We start with an antibody Fv set against an aryl-sulfate sulfotransferase from Alphaproteobacteria, or possibly just one domain of it.

Target: MPGTKRTSATGLHKRSVTLHGHATSVALEPAFWDALQLWAHEEGVSLAALIASIDRRREDGSLASALRLAVLAYAFAREPSR

Starting design: VH: QVQLVQSGAEVKKPGSSVKVSCKASGGSISFRQTSWVRQAPGQGLEWMGGILPAFDLTNYAQKFQGRVTITADESTSTAYMELSSLRSEDTAVYYCARPRRLRGYTVLGLAVWGQGTLVTVSS VL: AIRMTQSPSSVSASVGDRVTITCRASQGISNDRAWYQQKPGRAPKLLISTGNRLQSGVPSRFSGGGSGRGFTLTISSLQLEDFATYYCQQREGSSYTFGQGTKVEIK

The two are predicted to dock like this:
């Protein structure tokens, strides 16, 4: 059934994230979702709060790109650049 | 390797305020809580509070609510703790501390400590 | 707020002895538990995180254990350098709570 396959079935998982009262859809590969969840747990904050923080500090580029870059910095034991 | 360097010892009169600084080298303070922990002479460790600058979050232990203010300057990687209305029982060594990030994970205890700042409150 | 009760408050022991220190939380706790060693005039040193993860450079005679509201630090064969004060700590959210400490003294 061609119409039943979504982008998330090819390796991207879409999730709705509420940022300052507004729902925003974000698609990331599961490894990035897992890393964000682990990072949020390590800092004692909600996933939504971590994403909002990264969103608040991004300048140009998509939220998905900002999240992937932040996870990359997290994985290499450095903090994201602003 | 992250190092935490604190401001020097202070002698204060009762009723005044003290502000202790904690500069982090080797990393940004934005996505790591910096905590403040004090220790009065001969006493145990007391967590006072902490700041997560990226989330605009401060969290204070109930004992210190209303007297402690914790701030940060991300551009200088420096956290600050200000304690007001000082009393003689506030005489203590004040530490900043934070978790350490290792390859692939964060050590969840307070692995990195400043050298401590002695604050003496006397008449 | 979570209260942490640490026992004993002090222990007198000899080199080679097995020492166990217990910490009990007033509420259910997460895996965000730690043990610290402190010697006079020094900042605390993290020994064990997440209840049982031994930190780099900490001798293997130190181990963490326990479950539920109670957790332990064990020193299997006490050495001269182990005479110090030990603190447990639990984290809930972004908040930390320390036990009152246990002083391990030479007998």
């Amino acid at each position: 059934m061609p119409g039943t396959k979504r982008t998330s079935a090819t390796g991207l998982h879409k999730r709705s994230v509420t940022l300052h009262g507004h729902a925003t859809s974000v698609a990331l590969e599961p490894a990035f979702w897992d890393a964000l969840q682990l990072w949020a747990h390590e800092e004692g904050v909600s996933l939504a709060a971590l994403i909002a923080s990264i969103d608040r500090r991004r300048e140009d580029g998509s939220l998905a790109s900002a999240l992937r870059l932040a996870v990359l910095a997290y994985a290499f034991a450095r903090e994201p650049s602003r | 390797q992250v190092q935490l360097v604190q401001s020097g010892a202070e002698v204060k009169k009762p009723g005044s305020s003290v502000k202790v600084s904690c500069k982090a080298s080797g990393g940004s303070i934005s996505f790591r809580q910096t905590s403040w922990v004090r220790q009065a002479p001969g006493q145990g460790l007391e967590w006072m509070g902490g700041i997560l600058p990226a989330f605009d979050l401060t969290n204070y232990a109930q004992k210190f609510q209303g007297r402690v203010t914790i701030t940060a300057d991300e551009s200088t990687s420096t956290a600050y703790m200000e304690l007001s209305s000082l009393r003689s029982e506030d005489t203590a060594v004040y530490y900043c501390a934070r978790p350490r990030r290792l390859r692939g994970y964060t050590v969840l205890g307070l692995a990195v400590w400043g050298q401590g700042t002695l604050v003496t409150v006397s008449s | 707020a979570i209260r942490m009760t640490q026992s004993p408050s002090s222990v007198s022991a000899s080199v080679g002895d097995r020492v166990t220190i217990t910490c009990r939380a007033s509420q259910g706790i997460s895996n965000d538990r730690a043990w610290y060693q402190q010697k006079p005039g020094r900042a605390p040193k993290l020994l064990i995180s997440t209840g049982n993860r031994l930190q780099s450079g900490v001798p293997s005679r130190f181990s963490g254990g326990g479950s539920g509201r109670g957790f332990t630090l064990t020193i299997s064969s006490l050495q001269l350098e182990d005479f110090a004060t030990y603190y447990c700590q639990q984290r809930e959210g972004s908040s930390y709570t320390f036990g009152q400490g246990t002083k391990v003294e030479i007998k």

Numbering runs sequentially along each chain, with no antibody scheme. Every structure and binding effect here is a computed estimate that only experiment could confirm.

The heavy chain makes nearly all the contacts. CDR-H1 packs on the target's Trp39, Glu43, Glu79 and Pro80. CDR-H2 lies against target Val45, Leu50 and Ser53, and CDR-H3 reaches Glu42, Tyr74 and Glu79. Light-chain Arg91 hydrogen-bonds to the backbone of target His41 and Glu42. Each step is compared with the best design so far, which we call the reference.

## Step 1

We change heavy-chain phenylalanine 31 to tyrosine and glycine 104 to threonine, and light-chain aspartate 32 to glutamate. Phe31 packs on target Trp39, Glu79 and Pro80, Gly104 has no steady contact, and Asp32 grazes target His41.

The set is predicted to strengthen binding and becomes the reference. The pose shifts: Tyr31 packs on target Trp39 and Ala73, Thr104 hydrogen-bonds to target Ser81, and Glu32 has no steady partner. Heavy-chain Arg32 trades its salt bridge with target Glu43 for one with Glu79. The new hydrogen bond may help, but the edits cannot be separated.

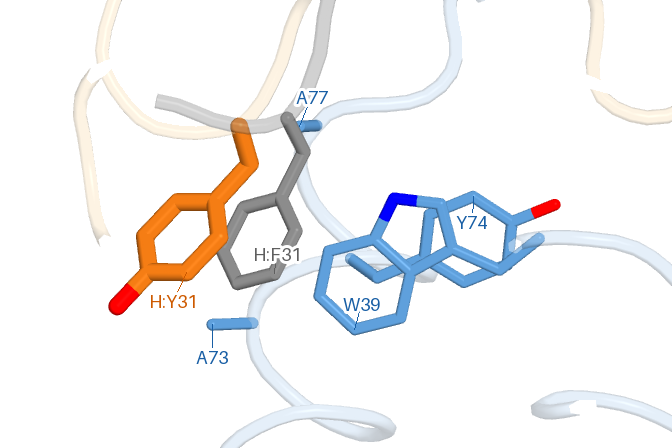
Heavy-chain phenylalanine 31 to tyrosine, with the old binder laid onto the new pose: old side chain gray, new one orange, and target Trp39, Ala73, Tyr74 and Ala77 blue. Here and below, any dashes link polar atoms that lie close in one sampled model; only those that persist from model to model count as bonds in the text.

## Step 2

Next, in the heavy chain, come tyrosine 31 to phenylalanine, arginine 32 to serine and leucine 102 to arginine. Tyr31 rests on target Trp39 and Ala73, Arg32 holds Ala77 and Glu79, and Leu102 contacts Arg78 and Glu79.

Binding is predicted to strengthen greatly, so we carry all three forward. Phe31 now packs on target Trp39, Ala73, Tyr74 and Ala77, a hydrophobic patch that plausibly suits a plain ring. Arg102 keeps the backbone bond to target Arg78 and adds a hydrogen bond to the Pro80 backbone. Ser32 only brushes target Glu43, while heavy-chain Val2 picks up Glu79.

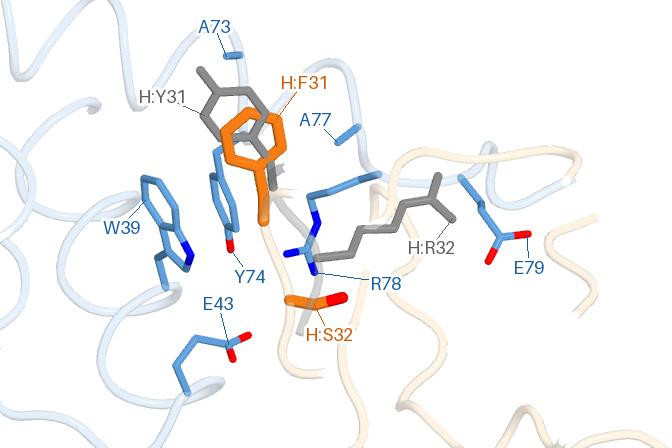
Heavy-chain tyrosine 31 to phenylalanine and arginine 32 to serine, with target Trp39, Glu43, Tyr74 and Glu79.

## Step 3

Here we take heavy-chain arginine 102 to glutamine, and light-chain arginine 91 to histidine and glycine 93 to leucine. Arg102 bonds to target Arg78 and Pro80, Arg91 to His41 and Glu42, and Gly93 skims Gly44.

This is predicted to be very damaging, leaving no reliable pose. Shorter side chains may fail to reach the backbone groups that the arginines held.

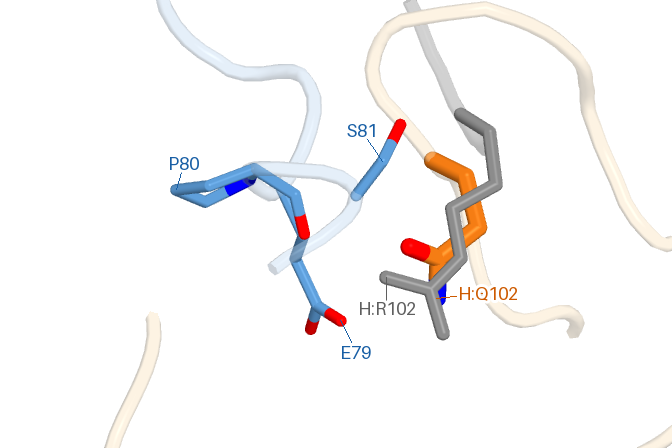
Heavy-chain arginine 102 to glutamine, with target Glu79, Pro80 and Ser81.

## Step 4

Now the edits are heavy-chain phenylalanine 55 to methionine and arginine 102 to histidine, with light-chain glutamate 32 to leucine. Phe55 packs on target Trp39, Leu50, Ser53 and Ile54, Arg102 holds Arg78 and Pro80, and Glu32 grazes His41.

Together they are predicted to weaken binding sharply. Met55 finds target Glu43 and Val45 but leaves Trp39 and Ile54, and Leu32 makes no steady contact. His102 loses target Pro80, and heavy-chain Val2 loses Glu79. A looser hold on the target's tail may contribute.

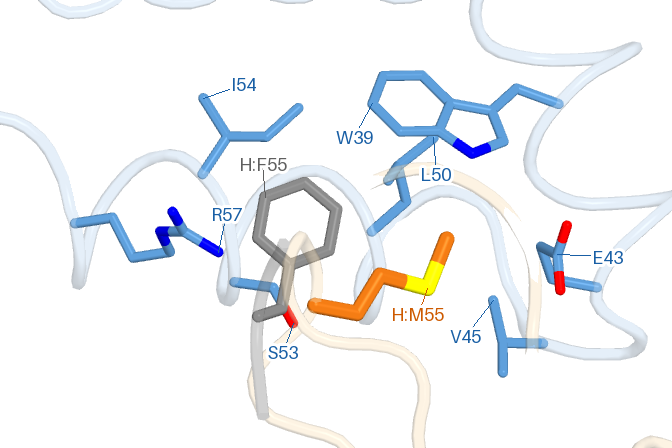
Heavy-chain phenylalanine 55 to methionine, with target Trp39, Glu43, Val45, Leu50 and Ile54.

## Step 5

We try heavy-chain phenylalanine 31 to methionine and phenylalanine 55 to aspartate, plus light-chain serine 94 to tryptophan. Both rings pack on target Trp39 and its hydrophobic surroundings, while Ser94 lightly touches target Glu43 and Gly44.

The prediction is much weaker binding, with no dependable pose. Placing a charge near target Leu50 and Ile54 could be costly, as could the bulky tryptophan.

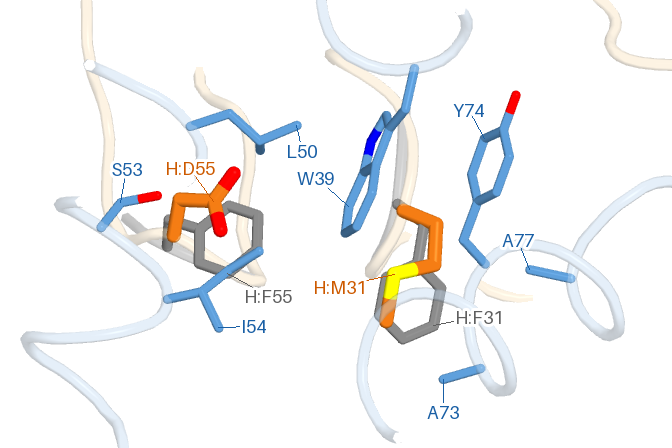
Heavy-chain phenylalanine 31 to methionine and phenylalanine 55 to aspartate, with target Trp39, Leu50, Ile54 and Tyr74.

## Step 6

In CDR-H3, we change heavy-chain arginine 101 to tryptophan and arginine 102 to phenylalanine. Arg101 forms salt bridges with target Glu42 and Glu43, though it lies near the like-charged Arg78. Arg102 bonds to target Arg78 and Pro80.

The pair is predicted to weaken binding. Trp101 packs on target Trp39, Glu42, Glu43 and Tyr74, and Phe102 on Glu79. Yet the salt bridges and the Pro80 bond are gone, which suggests that packing cannot replace charge beside these glutamates.

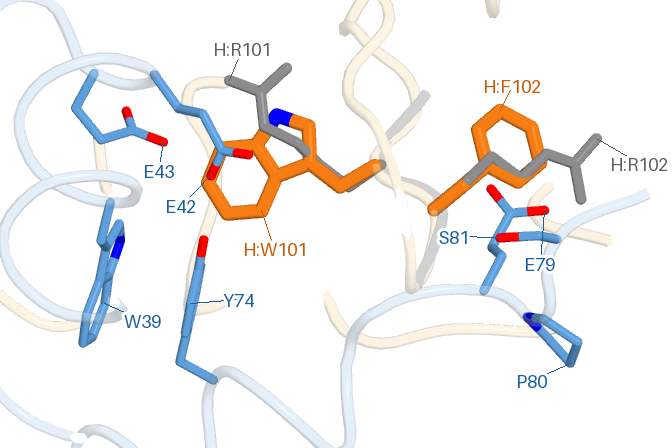
Heavy-chain arginine 101 to tryptophan and arginine 102 to phenylalanine, with target Glu42, Glu43, Glu79 and Pro80.

## Step 7

Consider heavy-chain serine 32 to arginine, leucine 57 to tyrosine and leucine 108 to glycine. Ser32 brushes target Glu43, Leu57 grazes Ser53 and Arg56, and Leu108 packs on His41 and Glu42.

These edits are predicted to be severely damaging, and the pose becomes uncertain. Arg32 was present in earlier, well-defined poses, so it is an unlikely sole cause. Glycine removes the packing at 108 and may loosen the loop.

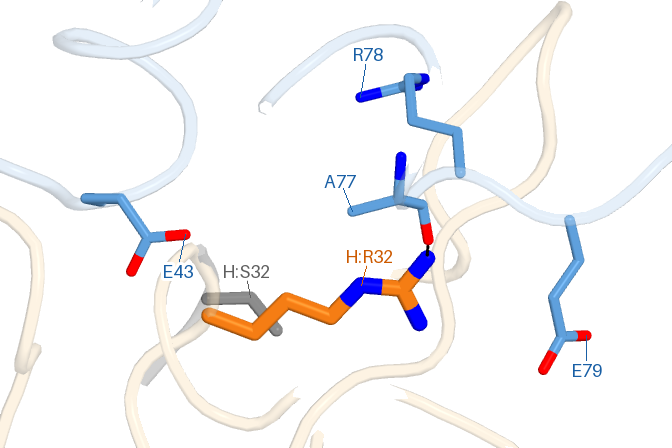
Heavy-chain serine 32 to arginine, with target Glu43, Ala77, Arg78 and Glu79.

## Step 8

This step combines heavy-chain aspartate 56 to histidine and arginine 103 to histidine with light-chain glycine 93 to tyrosine. Asp56 just reaches target Arg57, Arg103 pairs backbone to backbone with target Glu79, and Gly93 skims target Gly44.

Binding is predicted to weaken greatly, and no clear pose emerges. The old contacts do little to explain this, since they are marginal or made through the backbone.

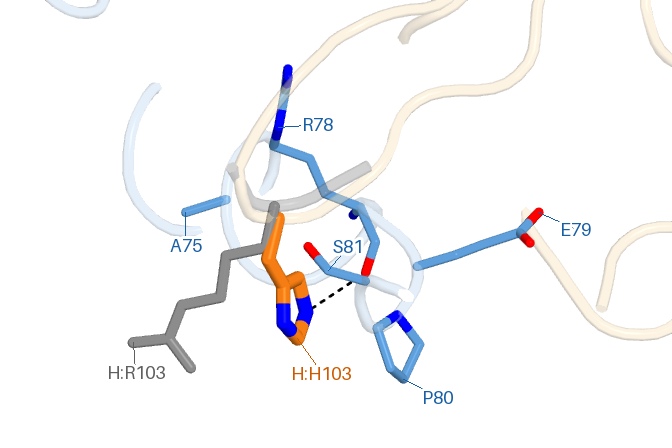
Heavy-chain arginine 103 to histidine, with target Arg78, Glu79, Pro80 and Ser81.

## Step 9

We pair heavy-chain phenylalanine 31 to methionine with leucine 108 to valine. Phe31 covers the target's Trp39 patch, and Leu108 rests on target His41 and Glu42.

The result is predicted to be damaging. Met31 keeps the same partners, but Val108 has no steady contact, and heavy-chain Val2 lets go of target Glu79. Heavy-chain Asp56 gains a salt bridge with target Arg57, evidently too little to compensate. Valine may be too short, and methionine may fit less snugly than a ring.

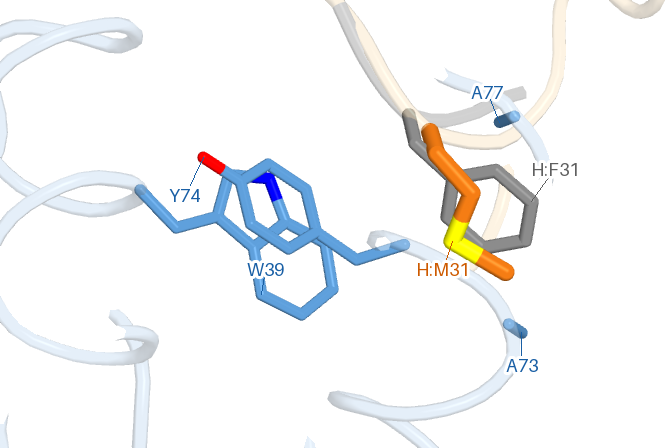
Heavy-chain phenylalanine 31 to methionine, with target Trp39, Ala73, Tyr74 and Ala77.

## Step 10

Then come heavy-chain phenylalanine 31 to glutamate, serine 32 to glycine and arginine 101 to tyrosine. Phe31 sits on the target's hydrophobic patch, Ser32 brushes Glu43, and Arg101 bridges Glu42 and Glu43.

This combination is predicted to weaken binding drastically, with no trustworthy pose. The likely trouble is adding an acid to a nonpolar patch while removing the positive partner of nearby glutamates.

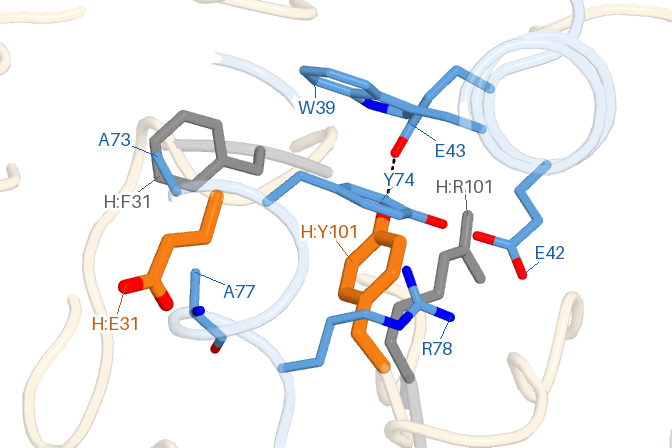
Heavy-chain arginine 101 to tyrosine and phenylalanine 31 to glutamate, with target Trp39, Glu42, Glu43 and Tyr74.

## Step 11

In CDR-H2, we take heavy-chain leucine 52 to histidine and phenylalanine 55 to asparagine. Leu52 packs on target Glu43, and Phe55 on Trp39, Leu50, Ser53 and Ile54.

Weaker binding is predicted. His52 hydrogen-bonds to target Glu43, and Asn55 to Ser53. However, heavy-chain Arg101 swaps its bond to the target's Glu42 backbone for bonds to Tyr74 and Ala77, and Phe31 loses its backbone bond to target Trp39. The new polar contacts may come at their neighbours' expense.

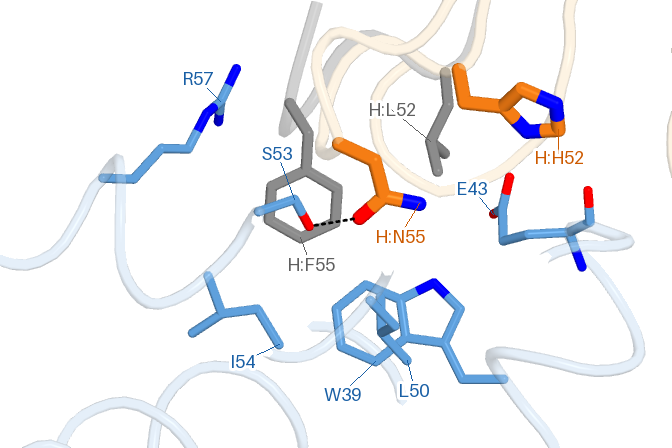
Heavy-chain phenylalanine 55 to asparagine and leucine 52 to histidine, with target Trp39, Glu43, Leu50 and Ser53.

## Step 12

Our edits are heavy-chain phenylalanine 55 to alanine and threonine 104 to aspartate. Phe55 packs on target Trp39, Leu50, Ser53 and Ile54, while Thr104 packs on and hydrogen-bonds to target Ser81.

The pair is predicted to be advantageous and gives us a new reference. Ala55 only skims the target, but heavy-chain Ala54 now packs on target Trp39, and Asp56 on target Arg57. Asp104 keeps a hydrogen bond to target Ser81. A small residue may let CDR-H2 settle closer, and aspartate may suit the tail's positive charges, though neither edit is tested alone.

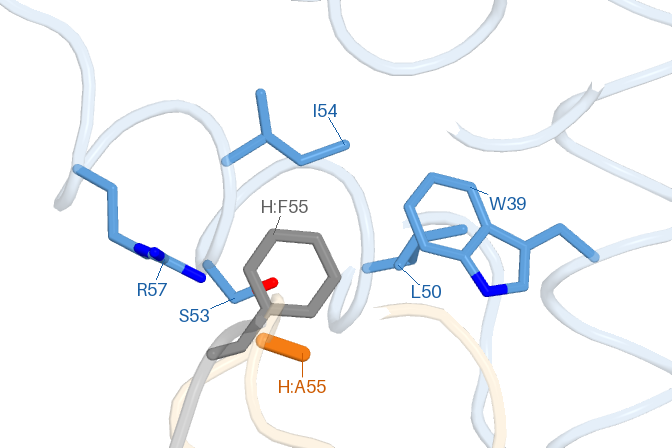
Heavy-chain phenylalanine 55 to alanine, with target Trp39, Leu50, Ser53, Ile54 and Arg57.

## Step 13

Turning to the light chain, we change glutamate 32 to aspartate and serine 56 to asparagine. Neither holds the target steadily.

The edits are predicted to be tolerated, with essentially no change, and the reference stays. The new residues make no steady contact either, which probably explains the indifference.

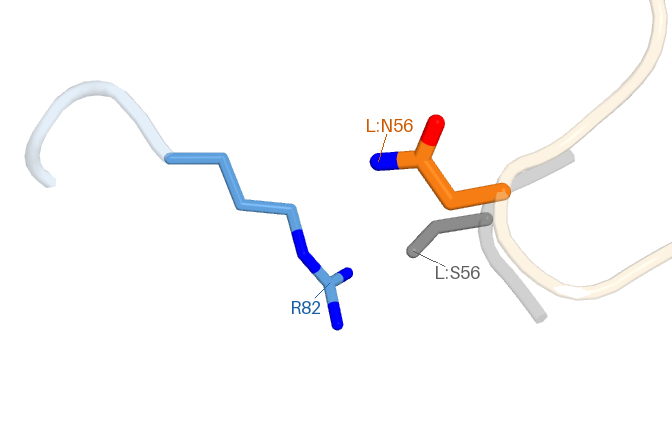
Light-chain serine 56 to asparagine, with target Arg82.

## Step 14

Back in the heavy chain, we try phenylalanine 31 to tryptophan, leucine 52 to arginine and arginine 103 to isoleucine. Phe31 covers the target's Trp39 patch, Leu52 packs on Glu43, and Arg103 pairs with the Glu79 backbone.

Here binding is predicted to weaken severely, and the model finds no convincing pose. Larger residues at 31 and 52 may crowd the interface, even with an acid nearby for the arginine.

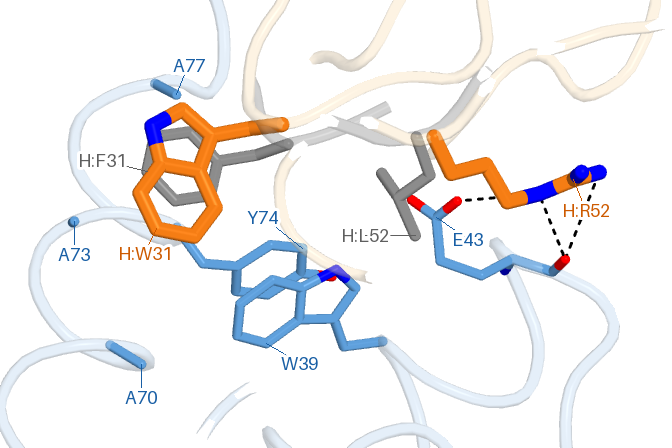
Heavy-chain phenylalanine 31 to tryptophan and leucine 52 to arginine, with target Trp39, Glu43, Ala73 and Tyr74.

## Step 15

We combine heavy-chain phenylalanine 31 to tryptophan with aspartate 56 to glutamate and aspartate 104 to leucine. Phe31 lies on the target's Trp39 patch, Asp56 packs on Arg57, and Asp104 hydrogen-bonds to Ser81.

The set is predicted to be highly damaging. Yet Trp31 keeps the same partners, Glu56 gains a salt bridge with target Arg57, and Leu104 still reaches target Ser81, now bonding through its backbone. The contacts hardly explain so large a drop, although the lost polar side chain at 104 may matter.

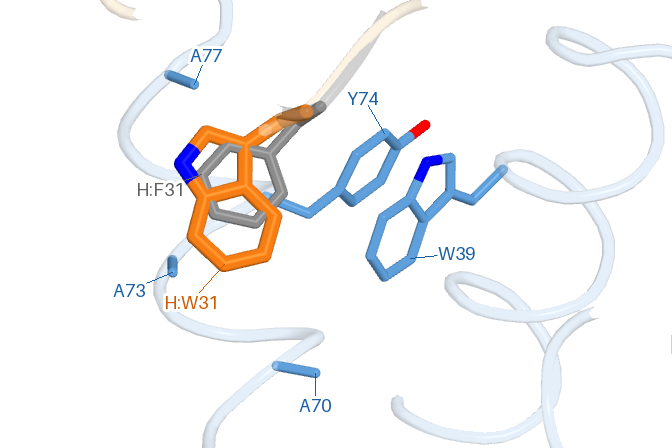
Heavy-chain phenylalanine 31 to tryptophan, with target Trp39, Ala70, Ala73, Tyr74 and Ala77.

## Step 16

Now take heavy-chain aspartate 56 to tyrosine and arginine 100 to tyrosine, with light-chain serine 94 to asparagine. Asp56 packs on target Arg57, Arg100 forms a salt bridge with target Glu79, and Ser94 grazes target Glu43 and Gly44.

These are predicted to weaken binding substantially. Both tyrosines keep their packing, and Asn94 adds a backbone bond to target Gly44. But the salt bridge disappears, as do the hydrogen bonds from heavy-chain Val2, Arg102 and Asp104 to target Glu79, Pro80 and Ser81. Arg100 may help hold that whole tail in place.

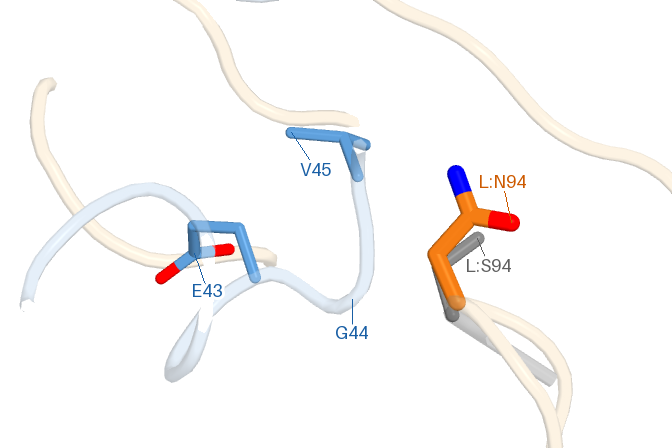
Light-chain serine 94 to asparagine, with target Glu43, Gly44 and Val45.

## Step 17

We change heavy-chain leucine 52 to glycine, arginine 102 to asparagine and arginine 103 to tryptophan. Leu52 packs on target Glu43, Arg102 contacts Arg78, Pro80 and the like-charged Arg82, and Arg103 pairs with the Glu79 backbone.

The edits are predicted to be very damaging, and the pose is unresolved. Lost packing on target Glu43 and a disturbed grip on the tail are both plausible causes.

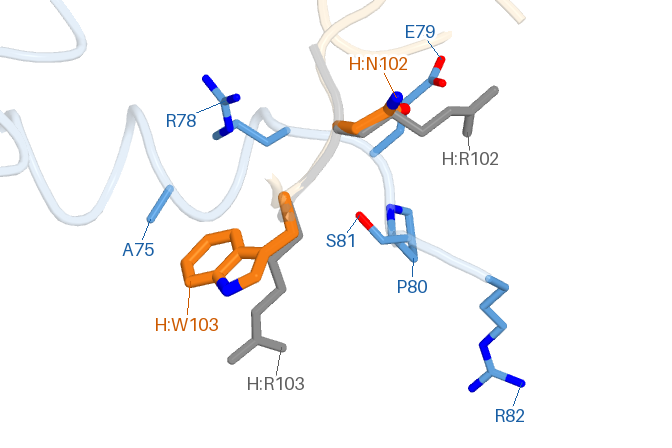
Heavy-chain arginine 103 to tryptophan and arginine 102 to asparagine, with target Arg78, Glu79, Pro80 and Arg82.

## What this target wants

The best design is the reference from step 12: VH: QVQLVQSGAEVKKPGSSVKVSCKASGGSISFSQTSWVRQAPGQGLEWMGGILPAADLTNYAQKFQGRVTITADESTSTAYMELSSLRSEDTAVYYCARPRRRRDYTVLGLAVWGQGTLVTVSS VL: AIRMTQSPSSVSASVGDRVTITCRASQGISNERAWYQQKPGRAPKLLISTGNRLQSGVPSRFSGGGSGRGFTLTISSLQLEDFATYYCQQREGSSYTFGQGTKVEIK

It is predicted to bind far more strongly than the start, with a confidently modelled interface. It carries heavy-chain Ser32, Ala55, Arg102 and Asp104, and light-chain Glu32.

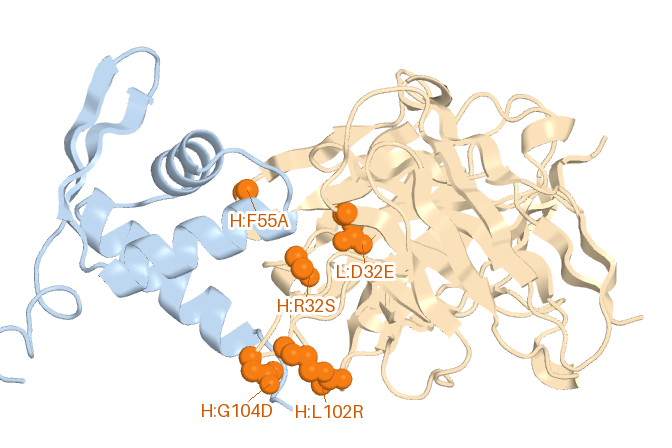
The whole final complex, with the target pale blue, the binder pale orange and side chains that differ from the start as orange spheres.

Because edits always came in groups, single-position preferences are inferences. The predictions favor phenylalanine at heavy-chain 31, on the target's Trp39, Ala73, Tyr74 and Ala77. They also favor the heavy-chain arginines from 100 to 103. Arg100 pairs with target Glu79, Arg101 bridges target Glu42 and Glu43, and Arg102 and Arg103 bond to the backbone of the target's tail. Beside them, heavy-chain 104 does best with a short polar side chain for target Ser81.

Around this core, the predictions favor heavy-chain leucines at 52 and 108, against target Glu43 and Glu42, and a small alanine at heavy-chain 55. They also favor keeping heavy-chain Asp56 on target Arg57, and light-chain Arg91 on the backbone of target His41 and Glu42. Light-chain 32 and 56 accept conservative edits.

They argue against replacing the CDR-H3 arginines, putting an acid on the hydrophobic patch, or adding bulk at light-chain 93 and 94. A new hydrogen bond or salt bridge is not enough by itself, since several designs gain one and are still predicted to bind more weakly.